# Swapping residues on a nanobody against a YlxR domain-containing protein

The most distinctive residue of this site is a glutamate: an acid on a strand, right beside a greasy isoleucine. A binder here has to satisfy a negative charge and an oily surface side by side. The target is a YlxR domain-containing protein from Halarsenatibacteraceae, and the binder is a nanobody. Structures and outcomes alike are computed: each result is a predicted change in binding, and nothing here has been measured.

Target sequence: MSASPLEECAGCGDLRDEIELMRVVNNKGEVKVDPGSDLPGRGIYLCPQVKCLDLACEKNALKQELKVEITDELYESLVEEIKHG

Starting nanobody: EVQLVESGGGLVQAGGSLRLSCAASGRTISSSLVGWFRQAPGKERTFVARINARGSSTYYADSVKGRFTISRDNAKNTVYLQMNSLKPEDTAIYYCAARTISASTGYAVYWGQGTQVTVSS

Modelled complex:
């Protein structure tokens, strides 16, 4: 039996392959987006859409899973990371 | 922008080996999670293997564990899939994908066009 390594979006709850999701990590007290999956620390996954970030914030998933306060500055930086080309 | 080009596919007898390459151009993928996926005729695309940017962590689908090895050479901007002990059920189009972030495109996933692997019995 071969299963895809699916991860759950902390916002909308959809299951997607890790490569399709934005990994957000608390690395030694600093919250970073981790496109390489190199960073140690607590991580969550989000669809790269602002609506999913907003849902995760409404559920307190970022605070609960990353164990940091979500400041306006942090929120805006995550929005910038989500921008589409 | 990033272009990913897979190569190394072909026709091989069961029990044989192939080495696939995923070469990136335009931008480096040295900071990217990279994965291999495959799509067999009439089936959905499925995960095969992935490797983190520094190459220290790999993960494989159960169906290929012990037979396939993912690796990367960041100096050549290339990721490889060594496929040994091939079986007819490994027949598929193999795709690589890279997860990256840039100031111009934000967070994006880039896919190659695929390379055909056919394993004859």
């Amino acid at each position: 039996m071969s299963a895809s390594p699916l991860e759950e979006c902390a916002g909308c709850g959809d299951l997607r392959d890790e490569i399709e999701l934005m990994r957000v990590v608390n690395n030694k007290g600093e919250v970073k987006v981790d496109p390489g999956s190199d960073l140690p620390g607590r991580g969550i996954y989000l669809c790269p859409q602002v609506k999913c970030l907003d849902l995760a914030c409404e559920k307190n998933a970022l605070k609960q899973e990353l164990k940091v306060e979500i400041t306006d500055e942090l929120y805006e930086s995550l929005v910038e990371e989500i921008k589409h080309g | 922008e990033v272009q990913l080009v897979e190569s190394g596919g072909g026709l091989v007898q069961a029990g044989g080996s192939l080495r696939l390459s995923c070469a990136a151009s335009g931008r480096t993928i040295s900071s990217s999670l990279v994965g291999w996926f495959r799509q067999a005729p009439g089936k959905e695309r499925t995960f095969v293997a992935r490797i983190n940017a520094r190459g220290s962590s790999t993960y494989y689908a159960d169906s290929v564990k012990g037979r396939f090895t993912i690796s990367r050479d960041n100096a050549k901007n290339t990721v490889y899939l060594q496929m040994n002990s091939l079986k007819p059920e490994d027949t598929a189009i193999y795709y690589c994908a890279a997860r990256t972030i840039s100031a111009s495109t934000g967070y994006a996933v880039y896919w190659g066009q695929g390379t055909q692997v056919t394993v004859s019995s």

Numbers run sequentially along each chain, not by an antibody scheme. The glutamate is target E18 and its neighbor is I19. In the starting model, binder R50 forms a salt bridge with E18, while binder L33 rests on both residues. Nearby, the target loop P35-G36-S37-D38 meets CDR1 and CDR2, and binder Y107, in CDR3, lies over target L21, M22, V33, P35 and P48. Each variant below is compared with the current lead, which at first is this starting design.

## S31N

What happens when S31, in CDR1 facing target G36, becomes asparagine?

Result: The swap is predicted to be tolerated, scoring level with the current lead, which stays unchanged. S31 holds G36 through a backbone-to-backbone hydrogen bond, and N31 keeps it. The likely reason is that this contact does not depend on the side chain.

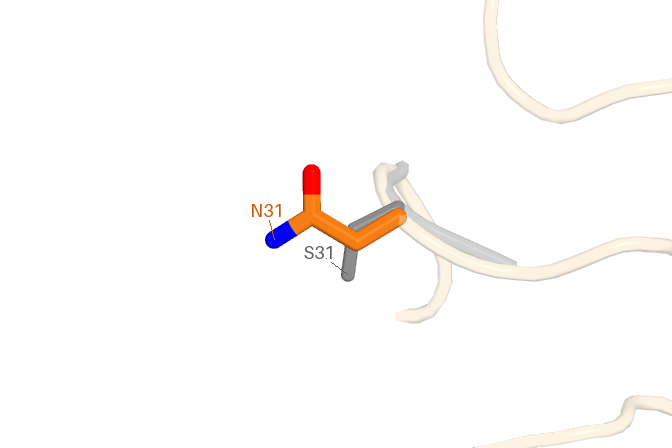
S31N in close-up, old side chain gray and new one orange; no target residue (blue in these views) is close enough to be drawn. In every panel, a dashed line is a polar contact in that particular model; the text goes by what most predictions agree on, which may be fewer bonds.

## R99N/V109A

What do two CDR3 swaps do together: R99 to asparagine, and V109, which makes only slight contact with target I19 and E20, to alanine?

Result: The pair scores above the current lead and becomes the new one, so both swaps carry forward. R99 reaches the backbone of target E18, L21, D34 and P35, hydrogen-bonds to S37, and lies against I19 and P35. N99 keeps only the P35 contacts. A109 settles on E20, and Y107 gains a backbone bond with I82. Fewer contacts with a better score is not something the model explains, and the two swaps cannot be credited separately.

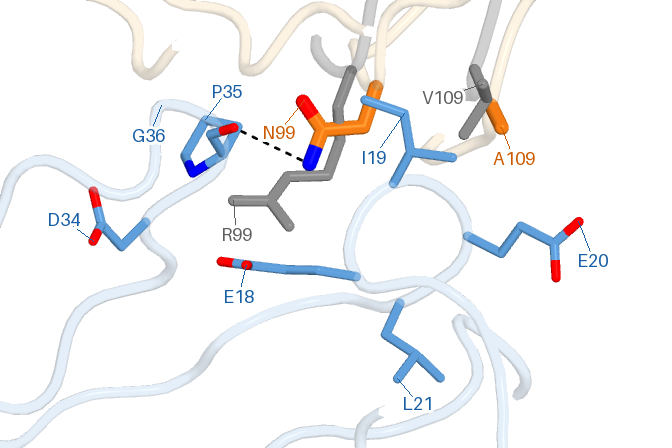
R99N and V109A in close-up, with target E18, I19, E20, L21, D34, P35 and G36.

## S31L

If S31 becomes leucine instead, does CDR1 still hold the loop at G36?

Result: The variant scores below the current lead and is set aside. L31 has no steady contact with the target, so the backbone bond to G36 is gone. L33 also loses its backbone bond with P35, and Y107 loses the one with I82, although L33 now touches G36. A bulky, greasy side chain probably suits this spot less well than serine or asparagine.

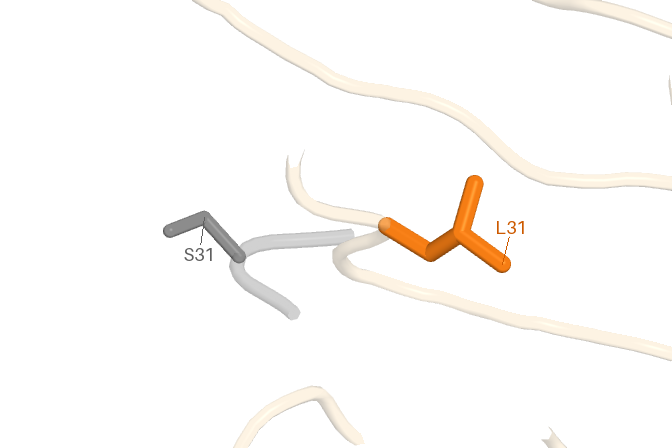
S31L in close-up, with the old binder laid onto the new pose; no target residue is close enough to be drawn.

## A97S

What does a small hydroxyl add at A97, a CDR3 residue at the margin of target I19?

Result: The swap is predicted to be neutral, and the current lead stands. Serine makes the same marginal contact with I19 that alanine did. The two side chains are close in size, which probably explains why so little changes.

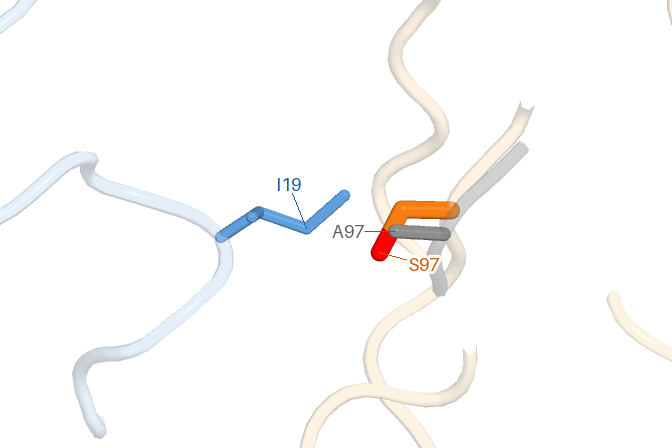
A97S in close-up, with target I19.

## R54N

R54, in CDR2, sits against target D38. What if this positive charge gives way to a neutral asparagine?

Result: The variant scores about the same as the current lead, which is kept. R54 contacts D38 through its own backbone and also reaches D38's backbone with its side chain. N54 loses the side-chain bond but keeps the backbone bond and still lies against D38, while binder N52 gains a bond to the backbone of S37. The retained backbone contact may be what matters most here.

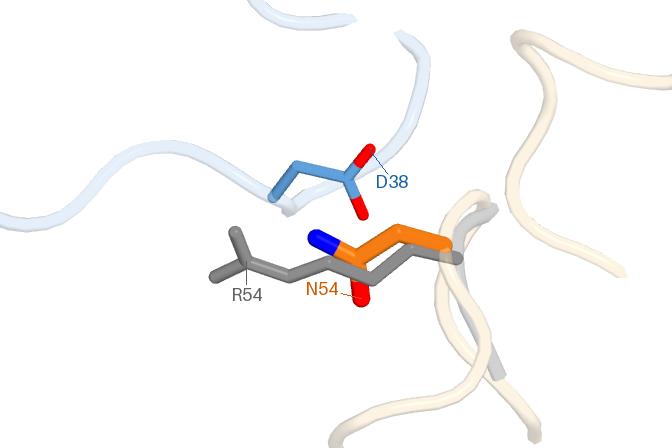
R54N in close-up, with target D38.

## A97E/A98L

What if two neighboring CDR3 alanines, both at the margin of target I19, become a glutamate and a leucine?

Result: The pair is predicted to be strongly damaging, and the current lead stays. The model no longer places either residue reliably, so there are no new contacts to read. Both side chains are much larger than alanine, and the added acid would sit near target E18 and E20; either could contribute, but the pair does not say which swap is to blame.

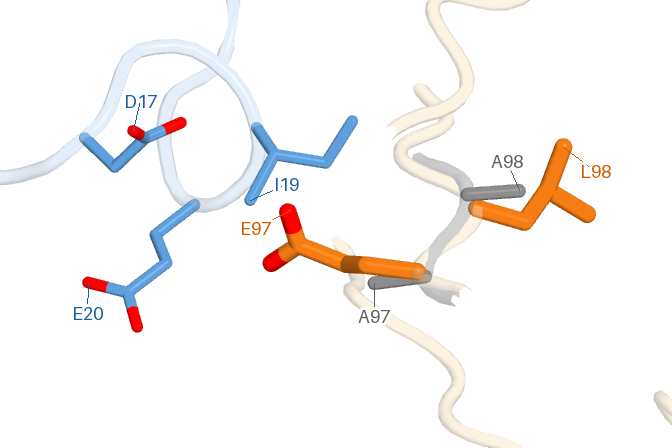
A97E and A98L in close-up, with the variant laid onto the earlier design's pose and target D17, I19 and E20 shown.

## L33A/G106Y

What follows from shortening L33, in CDR1 over target E18 and I19, while adding a large ring at G106 in CDR3, near target I82, K83 and H84?

Result: This variant scores far below the current lead and is not carried forward. A33 keeps the backbone bond with P35 and touches G36, but no longer covers E18 and I19. Y106 makes no more than the slight contact glycine made, though binder T105 gains a backbone bond with H84. Lost greasy contact at position 33 is a plausible cause, but G106Y may share the blame.

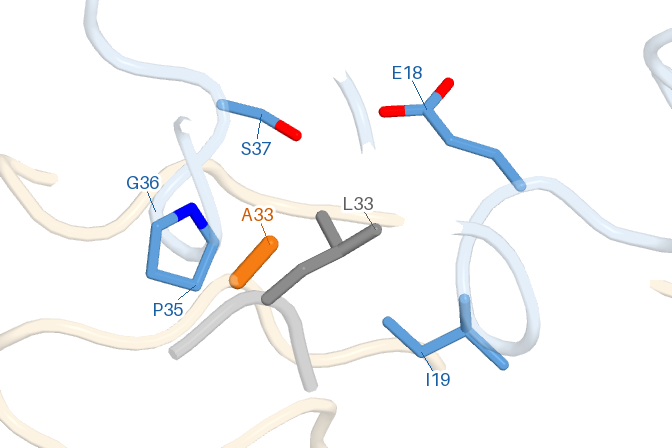
L33A in close-up, with target E18, I19, P35, G36 and S37.

## A98P

Can A98, again beside target I19, become proline?

Result: The swap alone is predicted to be severely damaging, and the current lead remains. Alanine touched I19 only lightly, so little direct contact was at stake, yet the variant has no reliably modelled placement. Proline restricts the backbone, which may upset the shape of CDR3.

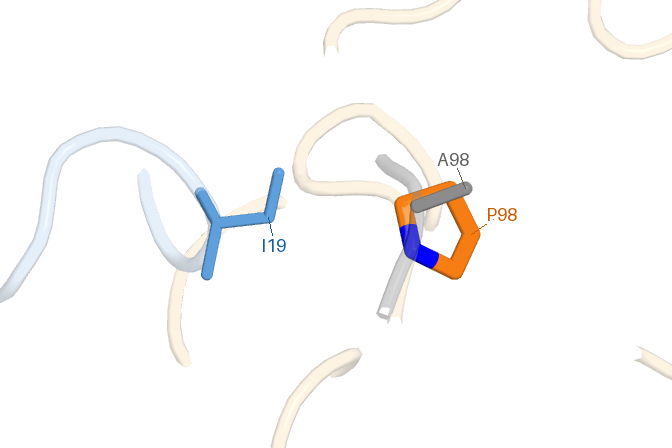
A98P in close-up, with the variant laid onto the earlier design's pose and target I19 shown.

## A53F/N99D

What do a large ring at A53 in CDR2 and an acid at N99 in CDR3 do together?

Result: The pair is expected to reduce affinity greatly, so the current lead is kept. A53 sits on G36, with backbone bonds to G36 and D38; N99 bonds to the backbone of P35. In the variant neither position is placed with confidence. Phenylalanine may be too large for a spot so close to the target loop, but the effect of N99D cannot be separated from it.

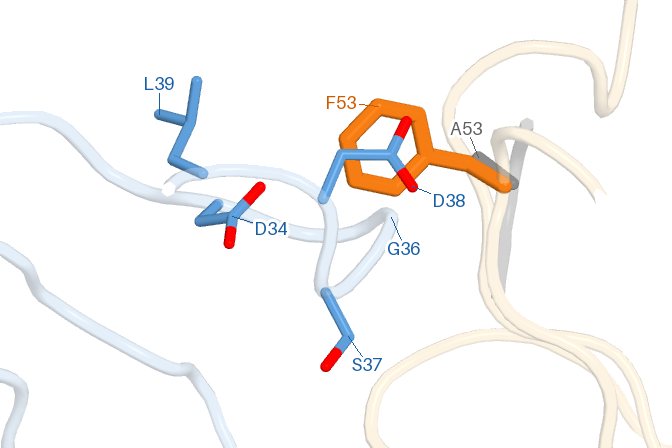
A53F in close-up, with the variant laid onto the earlier design's pose and target D34, G36, S37, D38 and L39 shown.

## L33S

What if L33 becomes a small, polar serine, with nothing else altered?

Result: The variant scores below the current lead, which holds. S33 keeps the backbone bond with P35, adds a side-chain bond to P35's backbone and touches G36, but leaves E18 and I19. R50 and A97 move onto those two residues, apparently without making up the difference. Serine is probably too short and too polar to replace leucine's greasy cover.

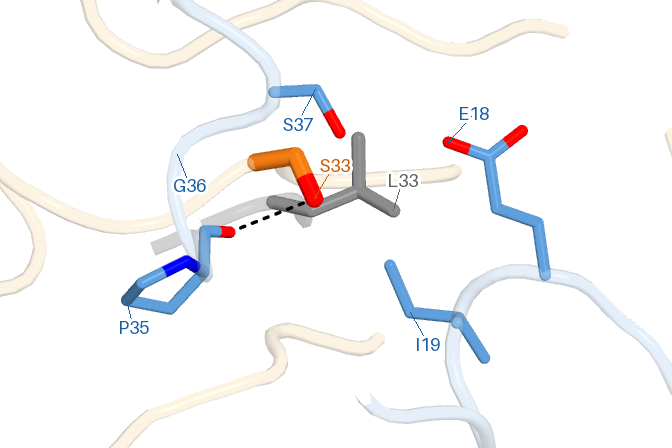
L33S in close-up, with target E18, I19, P35, G36 and S37.

## I101S

I101, in CDR3, lies against target G85. What does serine do there?

Result: The swap is predicted to be advantageous and becomes part of the new current lead. S101 gives up the G85 contact and forms a hydrogen bond to target E81, while A109 now reaches I19. A small polar side chain likely suits a neighbor such as E81 better than a greasy one.

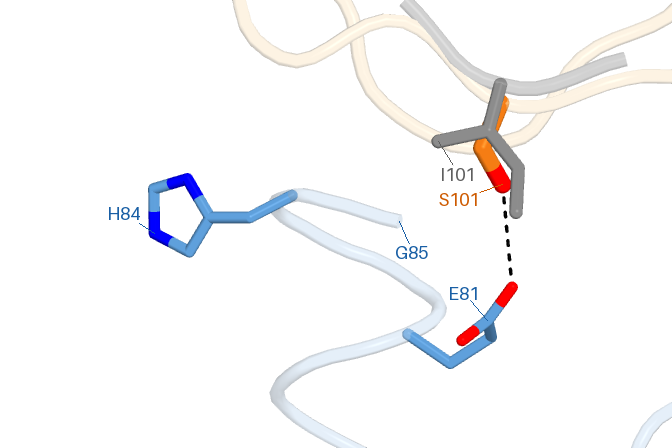
I101S in close-up, with target E81, H84 and G85.

## S32A

S32, in CDR1, skims target P35 and G36. Does its hydroxyl matter?

Result: Removing it is predicted to make no real difference, and the current lead is unchanged. A32 keeps the same light contact. Elsewhere F47 touches S4 and N99 bonds to the backbone of I19. The serine hydroxyl had no bond to the target to lose, which fits the level score.

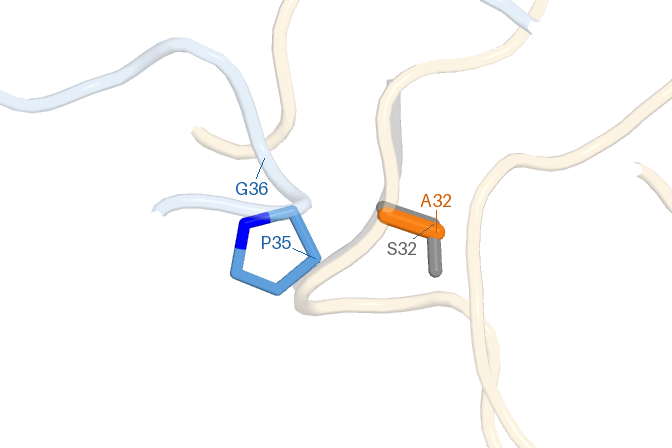
S32A in close-up, with target P35 and G36.

## N52T/A53G

What if two CDR2 neighbors change together, N52 to threonine and A53 to glycine?

Result: The pair is expected to enhance affinity, and both swaps join the current lead. T52 still rests on S37 but loses the hydrogen bond to D38. G53 keeps its backbone bonds to G36 and D38 without alanine's side-chain contact. R54 loses its salt bridge with D38, while F47 gains contact with S4. These changes do not account for the gain, nor show which swap provides it.

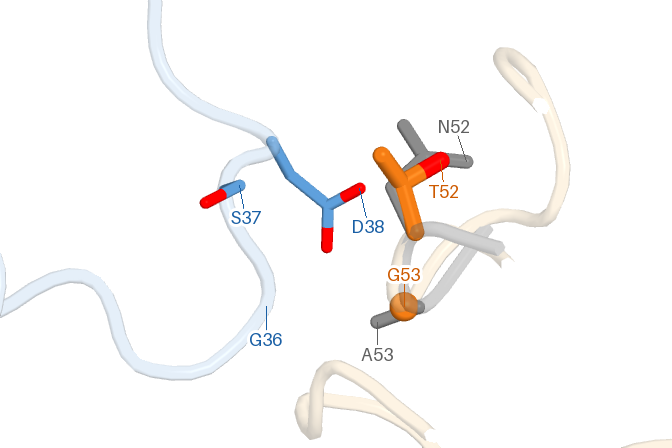
N52T and A53G in close-up, with target G36, S37 and D38.

## L33M

Can methionine, another greasy side chain, stand in for L33?

Result: The variant scores below the current lead and is dropped. M33 keeps every contact listed for leucine, with E18, I19, G36 and the backbone of P35, and N99 gains a bond to P35's backbone. The contacts therefore do not explain the loss.

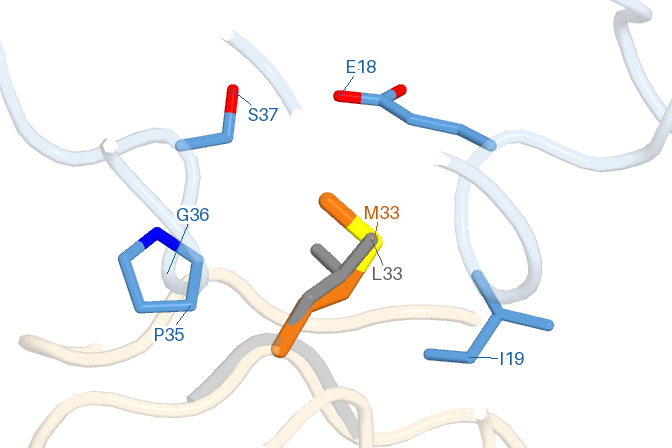
L33M in close-up, with target E18, I19, P35, G36 and S37.

## L33F/Y107R

What happens when L33 becomes phenylalanine and Y107, in CDR3 over target M22, V33, P35, P48 and I82, becomes arginine?

Result: The pair is predicted to be heavily damaging, and the current lead stays. F33 keeps leucine's contacts and adds S37. R107 keeps only a slight touch on P48 and loses the backbone bond with I82, and the whole pose shifts. A charged side chain is probably a poor match for that largely greasy patch, though L33F is not cleared.

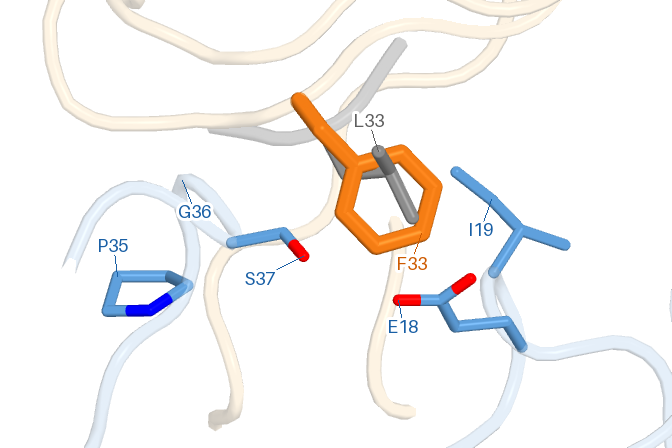
L33F in close-up, with target E18, I19, P35, G36 and S37.

## L33S, on the newer lead

Does serine at position 33 fare differently now that S101, T52 and G53 are in place?

Result: It scores far below the current lead, which is retained. S33 keeps the backbone bond with P35 and the touch on G36, but again abandons E18 and I19. Y59 also leaves P5, and A109 leaves I19. As before, the missing greasy cover is the likeliest reason.

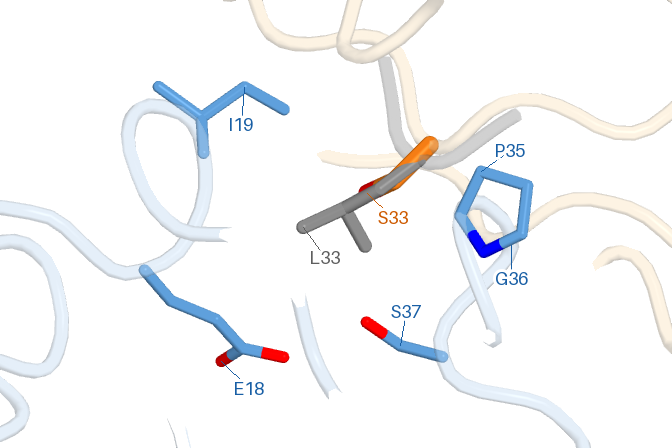
L33S on the newer lead in close-up, with target E18, I19, P35, G36 and S37.

## R54Q/N99Y

What if R54 becomes glutamine while N99, which bonds to the backbone of target I19 and L21, becomes tyrosine?

Result: The pair is expected to reduce affinity sharply, and the current lead is kept. Q54 preserves the D38 contacts listed for arginine. Y99 spreads over I19, E20, L21, M22 and P35, but its backbone bonds are lost and Y107 leaves M22, V33 and P48. The large ring may crowd Y107 out, although the swaps were not separated.

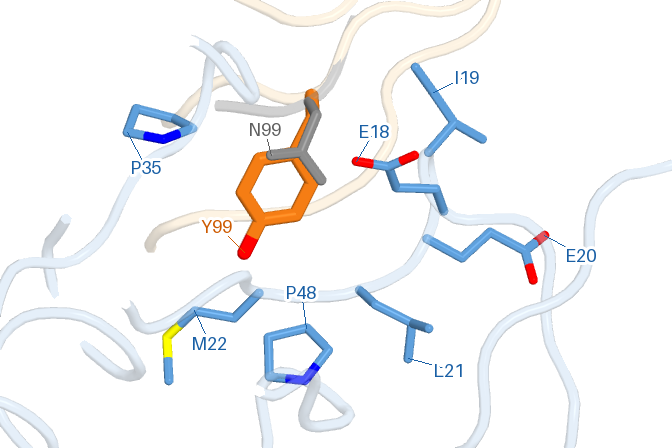
N99Y in close-up, with target E18, I19, E20, L21, M22, P35 and P48.

## L33E

What does an acid do at position 33, directly over target E18?

Result: The swap is predicted to be strongly damaging, and the current lead is unchanged. E33 still lies on E18, I19 and G36, but the backbone bond with P35 is gone. Two negative charges now sit close together, and their repulsion is a likely cause.

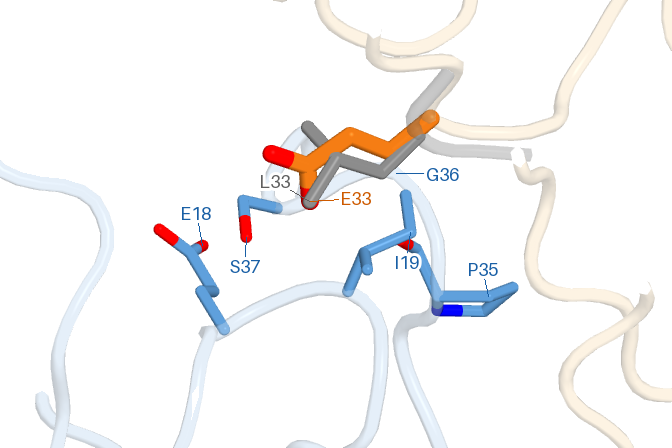
L33E in close-up, with target E18, I19, P35, G36 and S37.

## G53Y

Can G53, held to target G36 and D38 by its backbone, carry a large ring?

Result: The variant scores far below the current lead, which stands. Y53 keeps both backbone bonds and adds contact with G36 and D38, and T52 bonds to D38, yet L33 loses G36. The added contacts do not explain the loss; the bulk of tyrosine may carry a cost they do not show.

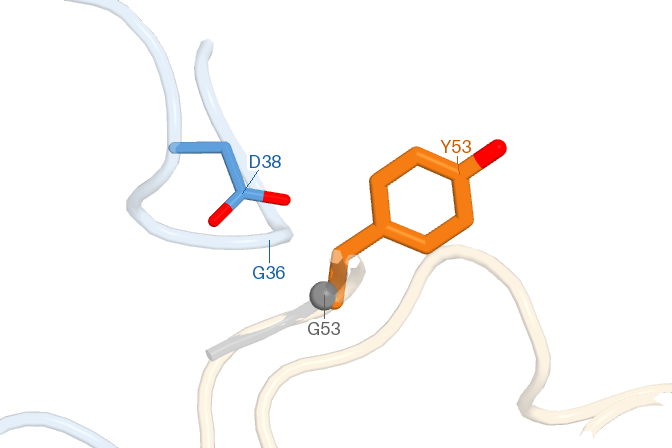
G53Y in close-up, with target G36 and D38.

## The best design

The overall best is the lead carrying R99N, V109A, I101S, N52T and A53G. It scores far above the starting design, and its interface is modelled with confidence.

Final nanobody: EVQLVESGGGLVQAGGSLRLSCAASGRTISSSLVGWFRQAPGKERTFVARITGRGSSTYYADSVKGRFTISRDNAKNTVYLQMNSLKPEDTAIYYCAANTSSASTGYAAYWGQGTQVTVSS

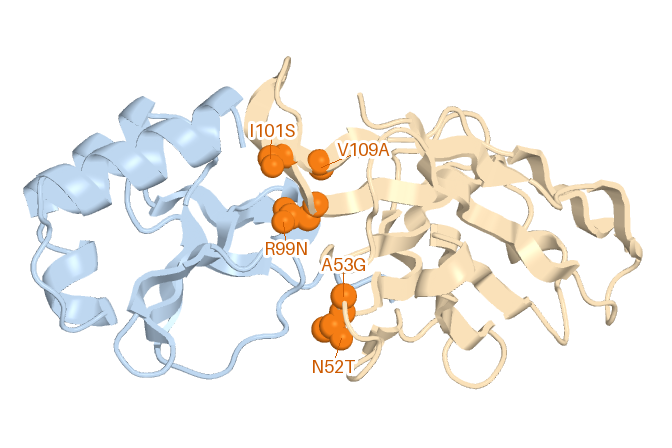
The whole final complex, target pale blue and binder pale orange, with the side chains that differ from the start as orange spheres.

## What does this target want from a binder?

The predictions favor leucine at position 33, over E18 and I19. Serine, methionine and glutamate each score lower there on their own; alanine and phenylalanine also fail, but only alongside other swaps. An acid facing E18 is best avoided, and R50, never varied here, supplies the opposite charge.

At the G36 to D38 loop, backbone contacts do much of the work. Position 31 accepts serine or asparagine but not leucine. Position 53 appears to want a very small residue: tyrosine fails alone, and glycine comes with a gain shared with N52T. Position 54 tolerates asparagine in place of arginine.

In CDR3, the predictions favor serine at 101, near E81, and alanine at 98, where proline fails. Position 97 accepts alanine or serine. Asparagine at 99 and alanine at 109 belong to a winning pair, so their separate worth is unknown. Y107 covers the greasy patch around M22, V33 and P48; arginine there fails, though only in company with L33F.

The broadest caution is that more contact does not guarantee a better predicted binder. Several swaps here gain contacts and score worse, and some lose them and score better.